The target is a glycosyltransferase family A protein from Microcystis aeruginosa: MLASFNQPILSIVSPTIGNFSGYWLQQLLSVQGNVEFILVYPPGTTAAFIADPRVKILYSLYKGETPQRAFGLMNATGQYILALDDDDFVHPDVVSHIPHPQLSHKLSPSRDLSKNT

The starting binder is an antibody Fv, numbered sequentially along each chain: VH: DVQLQESGPSLVKPSQTLSLTCSVTGDSRSSGYLSWIRKFPGNRLEYMGYVDYNGDTYYNPSLKSRISITRDTSKNQYYLDLNSVTTEDTATYYCANTLFRYWGQGTLVTVSA VL: DIVLTQSPATLSVTPGNSVSLSCRASQSISFFLHWYQQKSHESPRLLIKYADNLQSGIPSRFSGSGSGTDFTLSINSVETEDFGMYFCQQSRTLPLTFGGGTKLEIK

A model of the two together, with the target as the first chain:
Amino acid sequence: MLASFNQPILSIVSPTIGNFSGYWLQQLLSVQGNVEFILVYPPGTTAAFIADPRVKILYSLYKGETPQRAFGLMNATGQYILALDDDDFVHPDVVSHIPHPQLSHKLSPSRDLSKNT
Amino acid sequence: DVQLQESGPSLVKPSQTLSLTCSVTGDSRSSGYLSWIRKFPGNRLEYMGYVDYNGDTYYNPSLKSRISITRDTSKNQYYLDLNSVTTEDTATYYCANTLFRYWGQGTLVTVSA
Amino acid sequence: DIVLTQSPATLSVTPGNSVSLSCRASQSISFFLHWYQQKSHESPRLLIKYADNLQSGIPSRFSGSGSGTDFTLSINSVETEDFGMYFCQQSRTLPLTFGGGTKLEIK
């Protein structure tokens, strides 16, 4: 397992209950480069099938945005981590601008980029 | 740009194994999903299954005892084997990638005694 | 398996008029509904992803709407190149399933 994994540059962690829009999902998947998308659902829900190999579906142990985000952050493997709510956006070229990503067209100031240590 | 092309026999006898190849060219991303879909006479489409970027597979339960989807990443080729075919397996077979944005041209396979 | 029921089975229209094609799911699929066009002797062509996301290179006269169980593909001012088969497909649940199709033909 360990030898076969190519480390992403960026992990985008999104807590969700699956009520995001199709527009949000399409914009998320438009992000270019070596990225993993970690969607974290609460227990007792069923995530939709998303046919993009960069997407990882996780189920947190406890319901709630905070435990869902924490679970995603603990399981992120990227060199950098971005927490992104399921109604926020990031520019498709974000990876090319790390560590100083250019925030474009974003609608929320709550996005947080951090180095994964 | 990704291009997909199916190849294989156009005629298969009942009880034999139908074997098809999907050749992928263009953007050489071997890490995506590759699916097989078939279209029966009368325009009914059936999703058969996929192989993903890790080599893991999903098969439609309606086919799971008969179907195998494999790949050769060095050749960028994907293979469909359908065992024990009957005339009801006569269809046009397509390979398609990630949420079916790119499709092969399709190949008609007739199962006839 | 999720059943997608398309109606009508055949829709005859004079070019220049507008049409709506229906797709109904046997249970909620949220927005995980996609639309394809297939002309004779061609492979399916993706028109709309996720209920309403028009794909690059598809004319703006095509649009999609709906969520849950009821979905609509609309073609404003049908052109002669639009005639052919239209299929809906859901990706909410495996196995992926397709509707039975609507044939759009010249009146």

The site combines helical target residues (Gly22, Tyr23, Leu25, Gln26, Leu29) with loop residues (Phe20, Ser21 and Ala48 through Arg54). At the start, the heavy chain lies along the target's Phe49 to Pro53, while the light chain covers the helix and reaches across to Ala48 and Phe49. All structures and binding effects here are computed, not measured. Each round modifies the parent, the best design so far.

The light-chain Ser91Asn variant's predicted affinity sinks far below the parent's. Ser91 only grazes the target's Phe49, and with asparagine the complex cannot be modelled with confidence. A larger polar group may fit poorly beside that ring.

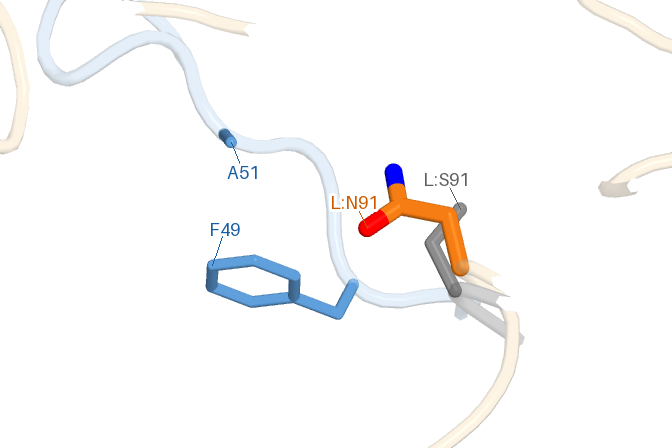
Light-chain Ser91Asn near target Phe49 and Ala51, with the old side chain gray, the new one orange and target residues blue. Each close-up shows one of several predicted models, with close polar atoms joined by dashes; some don't hold up in repeat predictions, and the text doesn't count them.

Heavy-chain Asp52Glu pushes predicted binding upward. Asp52 has no steady contact, whereas glutamate, one methylene longer, just reaches the target's Pro53. Heavy-chain Tyr53 meanwhile stops packing on that proline, so the contacts do not clearly explain the gain. This variant becomes the parent.

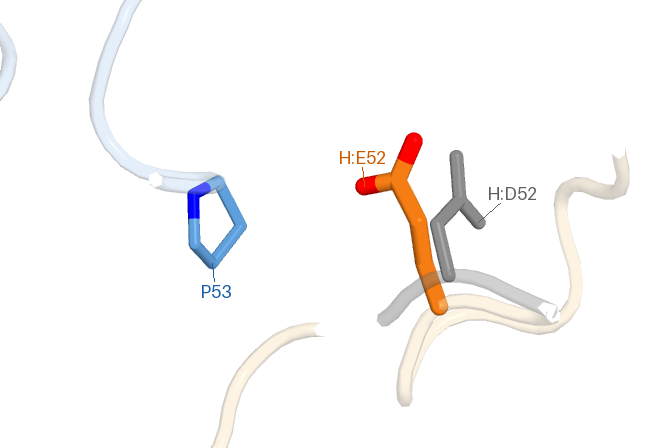
Heavy-chain Asp52Glu beside target Pro53.

Predicted affinity for heavy-chain Tyr50Arg + light-chain Ser91Asp + Arg92Thr + Leu96His goes down steeply. In the parent, all four positions meet the target's Phe49: Tyr50 and Leu96 pack against it, Ser91 brushes it, and Arg92 shares a backbone hydrogen bond with it. Arg92 also rests on target Ala48 and bonds to the Thr46 backbone. The variant has no reliable binding geometry. Ringing a phenylalanine with charged and polar groups is a plausible cause, though no single substitution can be blamed.

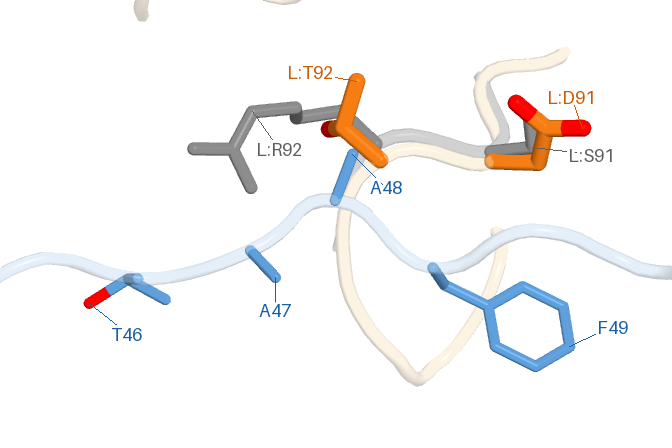
Light-chain Ser91Asp and Arg92Thr, overlaid on the parent's pose, with target Thr46, Ala47, Ala48 and Phe49.

Heavy-chain Thr98Ser + light-chain Phe31Ile yields a much looser binder in the prediction. Phe31 spreads across the target's Phe20, Ser21, Gly22 and Leu25, while isoleucine only skims the first three. Thr98 packs on target Ala51, but serine merely brushes it and Pro53. Heavy-chain Leu99 also leaves Ala51, and the hydrogen bond to target Gln26 passes from light-chain Asn53 to Gln55. Light-chain Phe32 gains contact with target Phe20, apparently too little compensation. Losing the broad ring may matter most, but the two effects are not separated.

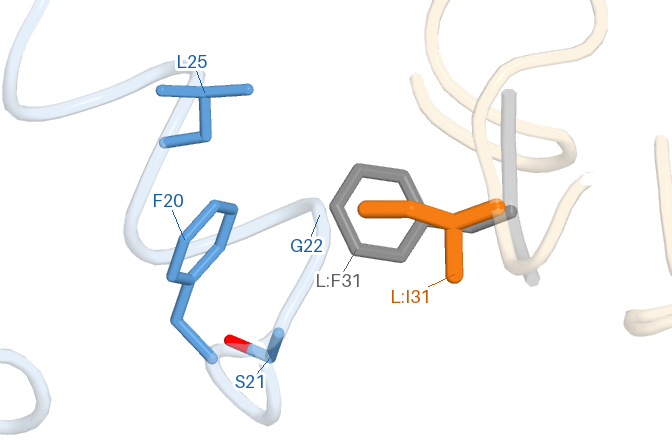
Light-chain Phe31Ile with target Phe20, Ser21, Gly22 and Leu25.

Light-chain Asn53Glu hurts computed binding badly. Asn53 both packs against and hydrogen-bonds to the target's Gln26. Glutamate keeps only the packing, and heavy-chain Thr98 slips off target Ala51. In this setting, the carboxylate may sit at the interface without a partner to offset its loss of water.

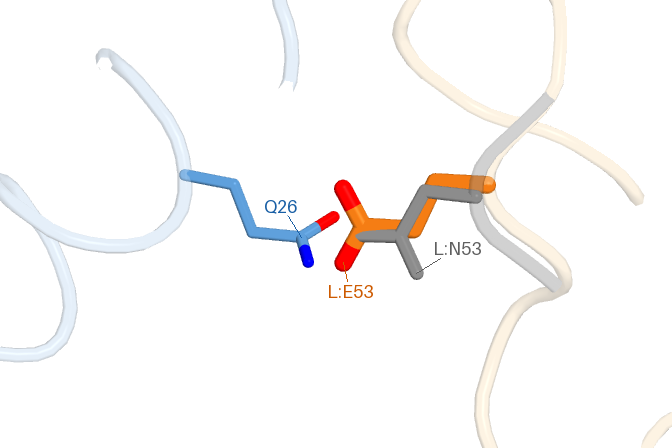
Light-chain Asn53Glu beside target Gln26.

With light-chain Phe32Leu, modelled affinity decreases greatly relative to the parent. Phe32 bridges the two parts of the site, touching target Leu25 in the helix and Ala48 in the loop. Leucine leaves the docking uncertain, which suggests that this span needs the ring's size or shape as well as its hydrophobicity.

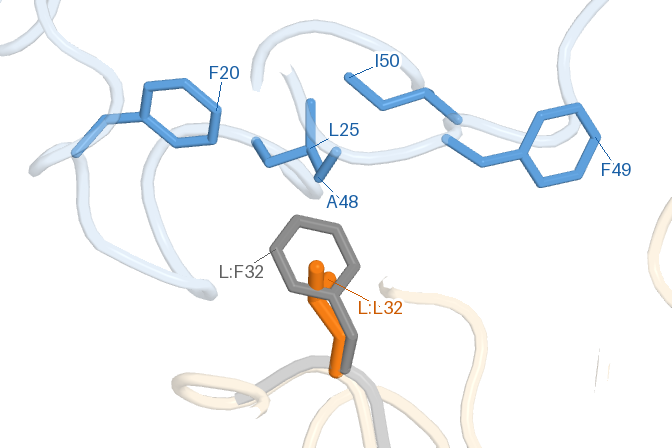
Light-chain Phe32Leu, overlaid on the parent's pose, with target Phe20, Leu25, Ala48, Phe49 and Ile50.

The heavy-chain Tyr50Asp variant's predicted affinity falls well below the parent's. Tyr50 lies against the target's Phe49, and with aspartate no dependable complex emerges. A short, charged side chain is probably a poor neighbor for that nonpolar ring.

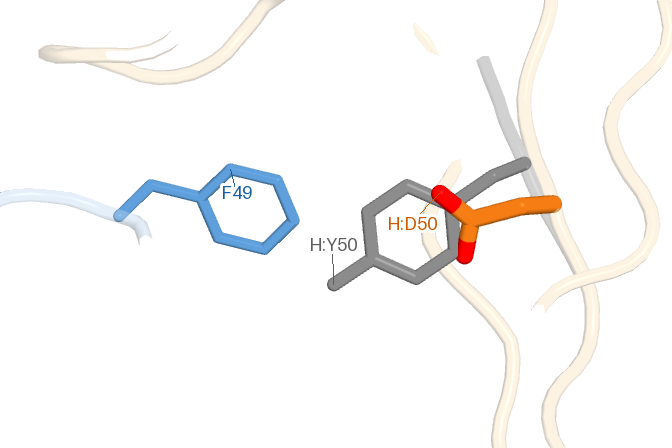
Heavy-chain Tyr50Asp beside target Phe49.

Heavy-chain Tyr50Ile + Asn54Lys drives predicted binding sharply downward. Asn54 has no steady target contact, while Tyr50 again gives up its place against target Phe49, and the model cannot settle on an arrangement. Arginine, aspartate and isoleucine at position 50 all accompany large losses, hinting that tyrosine's shape matters, although only aspartate is tested alone.

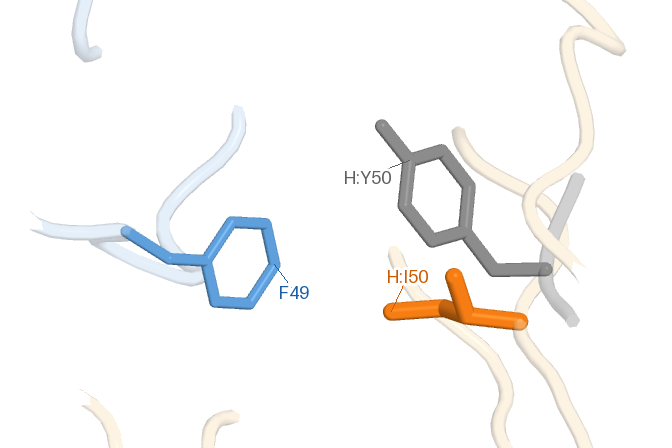
Heavy-chain Tyr50Ile beside target Phe49.

Predicted affinity for heavy-chain Tyr33Ile goes down a long way. Tyr33 covers the target's Phe49, Ala51, Asp52 and Pro53, and isoleucine holds none of them steadily. Light-chain Phe32 picks up target Phe20, and light-chain Ser91 gains a backbone hydrogen bond to Phe49, but these seem unable to replace a long, flat side chain lying along the loop.

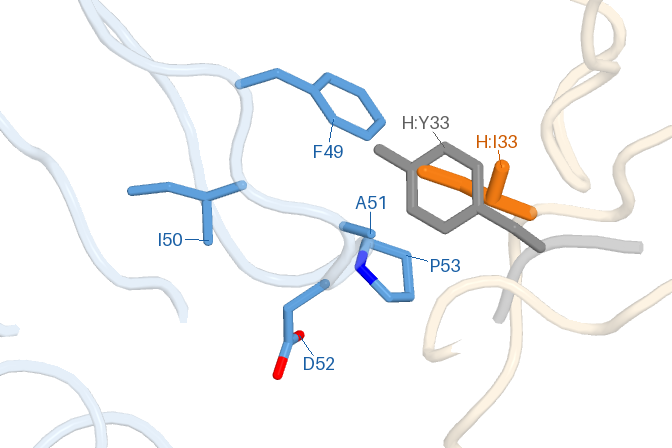
Heavy-chain Tyr33Ile with target Phe49, Ile50, Ala51, Asp52 and Pro53.

Heavy-chain Leu34Trp + Thr98Ser + light-chain Asn53Glu + Arg92Phe yields a binder predicted to be tighter. Phe92 gives up arginine's hydrogen bond to target Thr46, but keeps the packing on Ala48 and the backbone bond to Phe49. Glu53 lacks asparagine's hydrogen bond to target Gln26, yet packs on both Gln26 and Tyr23. Position 34 makes no steady contact before or after, Ser98 lets go of target Ala51, and heavy-chain Tyr50 leaves Phe49.

Both Thr98Ser and Asn53Glu appear earlier in large predicted losses, the latter on its own, so context evidently matters. Phe92 may suit the nonpolar Ala48, and Trp34 may reshape its loop, but neither is isolated. All four substitutions carry forward.

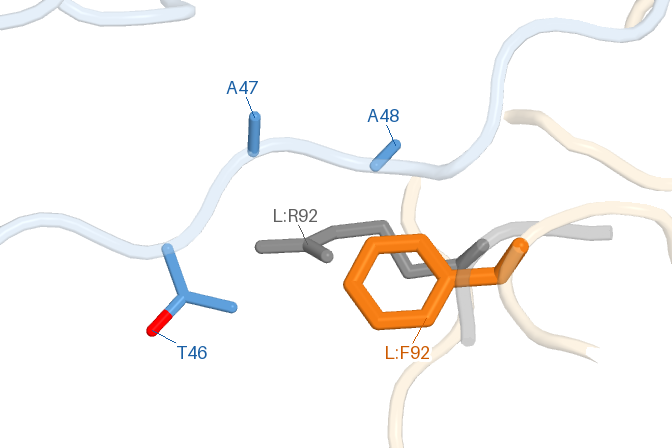
Light-chain Arg92Phe with target Thr46, Ala47 and Ala48.

Heavy-chain Gly32Glu + light-chain Ser30Asp helps computed binding. Heavy-chain position 32 only grazes the target's Pro53 as either residue, and light-chain position 30 has no steady contact either way. These contacts do not account for the gain, though added negative charge might act at a distance. Both substitutions join the parent, in which light-chain Glu53 now hydrogen-bonds to the target's Tyr23 backbone.

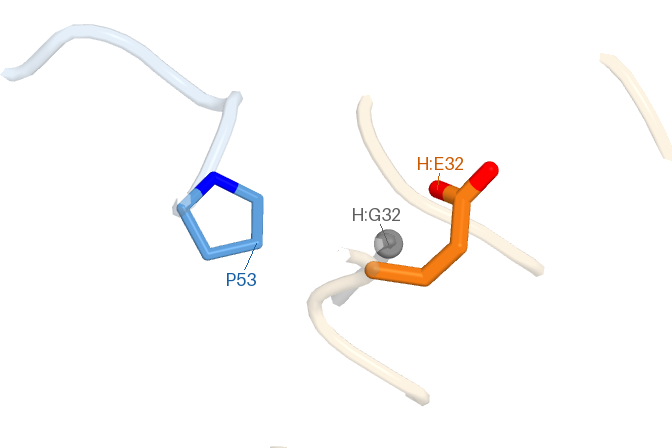
Heavy-chain Gly32Glu beside target Pro53.

With light-chain Tyr50Asp, modelled affinity drops far beneath the parent's. Tyr50 lies across the target helix at Gly22, Leu25 and Gln26, whereas aspartate just brushes Gly22. Light-chain Glu53 loses its packing and hydrogen bond with target Tyr23, and light-chain Gln55 loses its bond to Gln26, although heavy-chain Tyr50 regains Phe49. The ring appears to seat the helix so that these polar contacts can form.

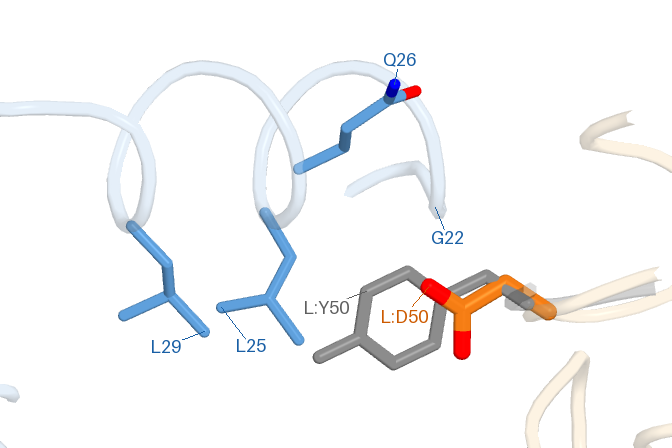
Light-chain Tyr50Asp with target Gly22, Leu25, Gln26 and Leu29.

The heavy-chain Leu99Val + light-chain Tyr50Gln + Ser91Asp + Leu94Arg variant's predicted affinity sinks far below the parent's. In the parent, Leu99 rests on target Ala51, Tyr50 covers the helix, Leu94 packs on Phe49 and Ser91 skims it. No trustworthy complex is obtained for the variant. It removes the ring from the helix and puts charges beside Phe49, either of which could be costly.

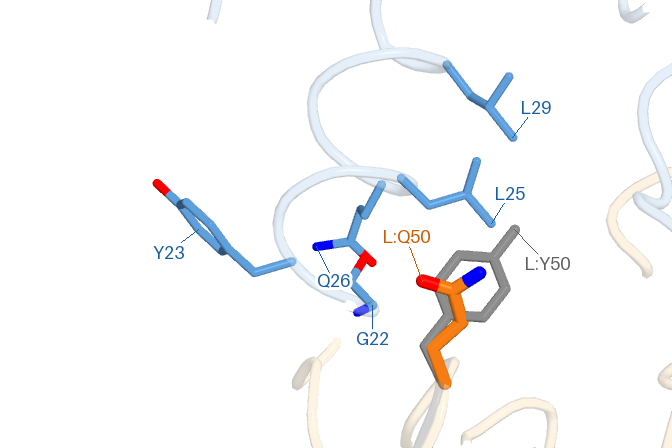
Light-chain Tyr50Gln, overlaid on the parent's pose, with target Gly22, Tyr23, Leu25, Gln26 and Leu29.

Light-chain Phe31Tyr pushes predicted binding steeply downward. Phe31 fits against the target's Phe20, Ser21, Gly22 and Leu25, and adding just a hydroxyl leaves the binder's placement unresolved. Together with the isoleucine variant, this suggests a snug spot that needs a full ring but may have no room or partner for a polar tip.

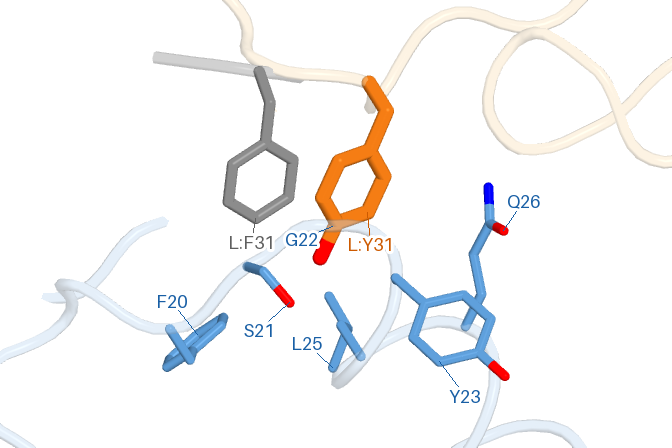
Light-chain Phe31Tyr with target Phe20, Ser21, Gly22, Tyr23, Leu25 and Gln26.

Predicted affinity for light-chain Leu94Val goes down markedly. Leu94 packs on the target's Phe49, and with valine the model finds no convincing binding mode. Valine is also nonpolar, but it is shorter and branches nearer the backbone, so it may not reach the ring.

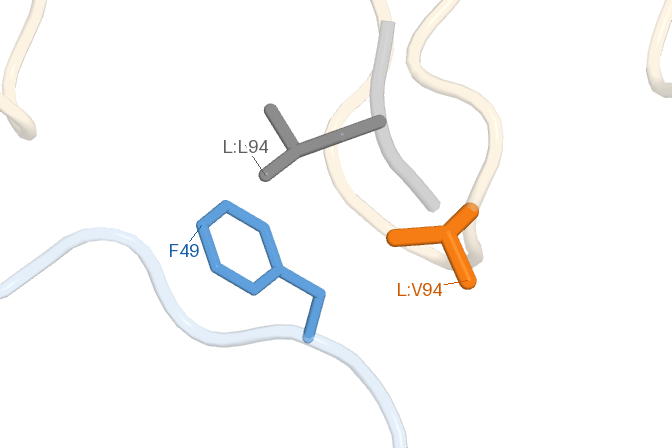
Light-chain Leu94Val beside target Phe49.

The best design carries heavy-chain Gly32Glu + Leu34Trp + Asp52Glu + Thr98Ser and light-chain Ser30Asp + Asn53Glu + Arg92Phe. It is predicted to bind far better than the start, with a confidently modelled interface.

Its sequence is: VH: DVQLQESGPSLVKPSQTLSLTCSVTGDSRSSEYWSWIRKFPGNRLEYMGYVEYNGDTYYNPSLKSRISITRDTSKNQYYLDLNSVTTEDTATYYCANSLFRYWGQGTLVTVSA VL: DIVLTQSPATLSVTPGNSVSLSCRASQSIDFFLHWYQQKSHESPRLLIKYADELQSGIPSRFSGSGSGTDFTLSINSVETEDFGMYFCQQSFTLPLTFGGGTKLEIK

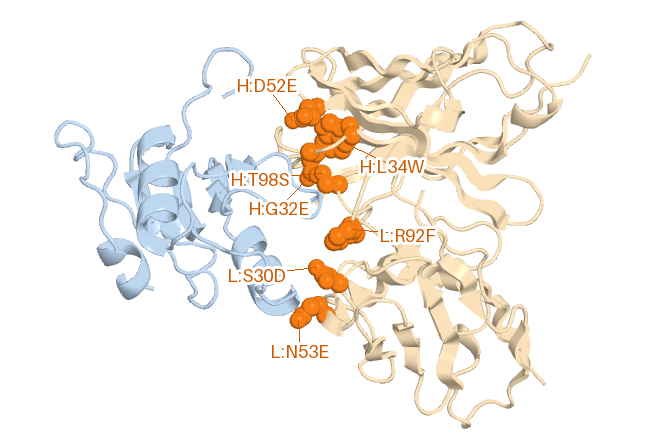
The whole final complex, with the target pale blue, the binder pale orange and side chains that differ from the start as orange spheres.

Against this target, the predictions favor aromatic coverage of both helix and loop. Light-chain Phe31 and Tyr50 cover the surface around target Gly22 and Leu25, light-chain Phe32 bridges Leu25 and Ala48, and heavy-chain Tyr33 lies along Phe49 to Pro53. Around target Phe49, they favor light-chain leucines at 94 and 96, a small serine at 91 and a backbone hydrogen bond from position 92. Heavy-chain Leu99 covers target Ala51, and heavy-chain Tyr50 seems worth keeping even though its direct contact comes and goes.

Polar side chains fit at the helix edge, where light-chain Glu53 and Gln55 hydrogen-bond to target Gln26 and Glu53 also bonds to Tyr23, though that glutamate is favored only in combination. Acidic residues are accepted at the rim, at heavy-chain 32 and 52 and light-chain 30. The predictions disfavor shrinking the central rings, adding a hydroxyl to light-chain Phe31, shortening light-chain Leu94 and crowding target Phe49 with charged or polar groups.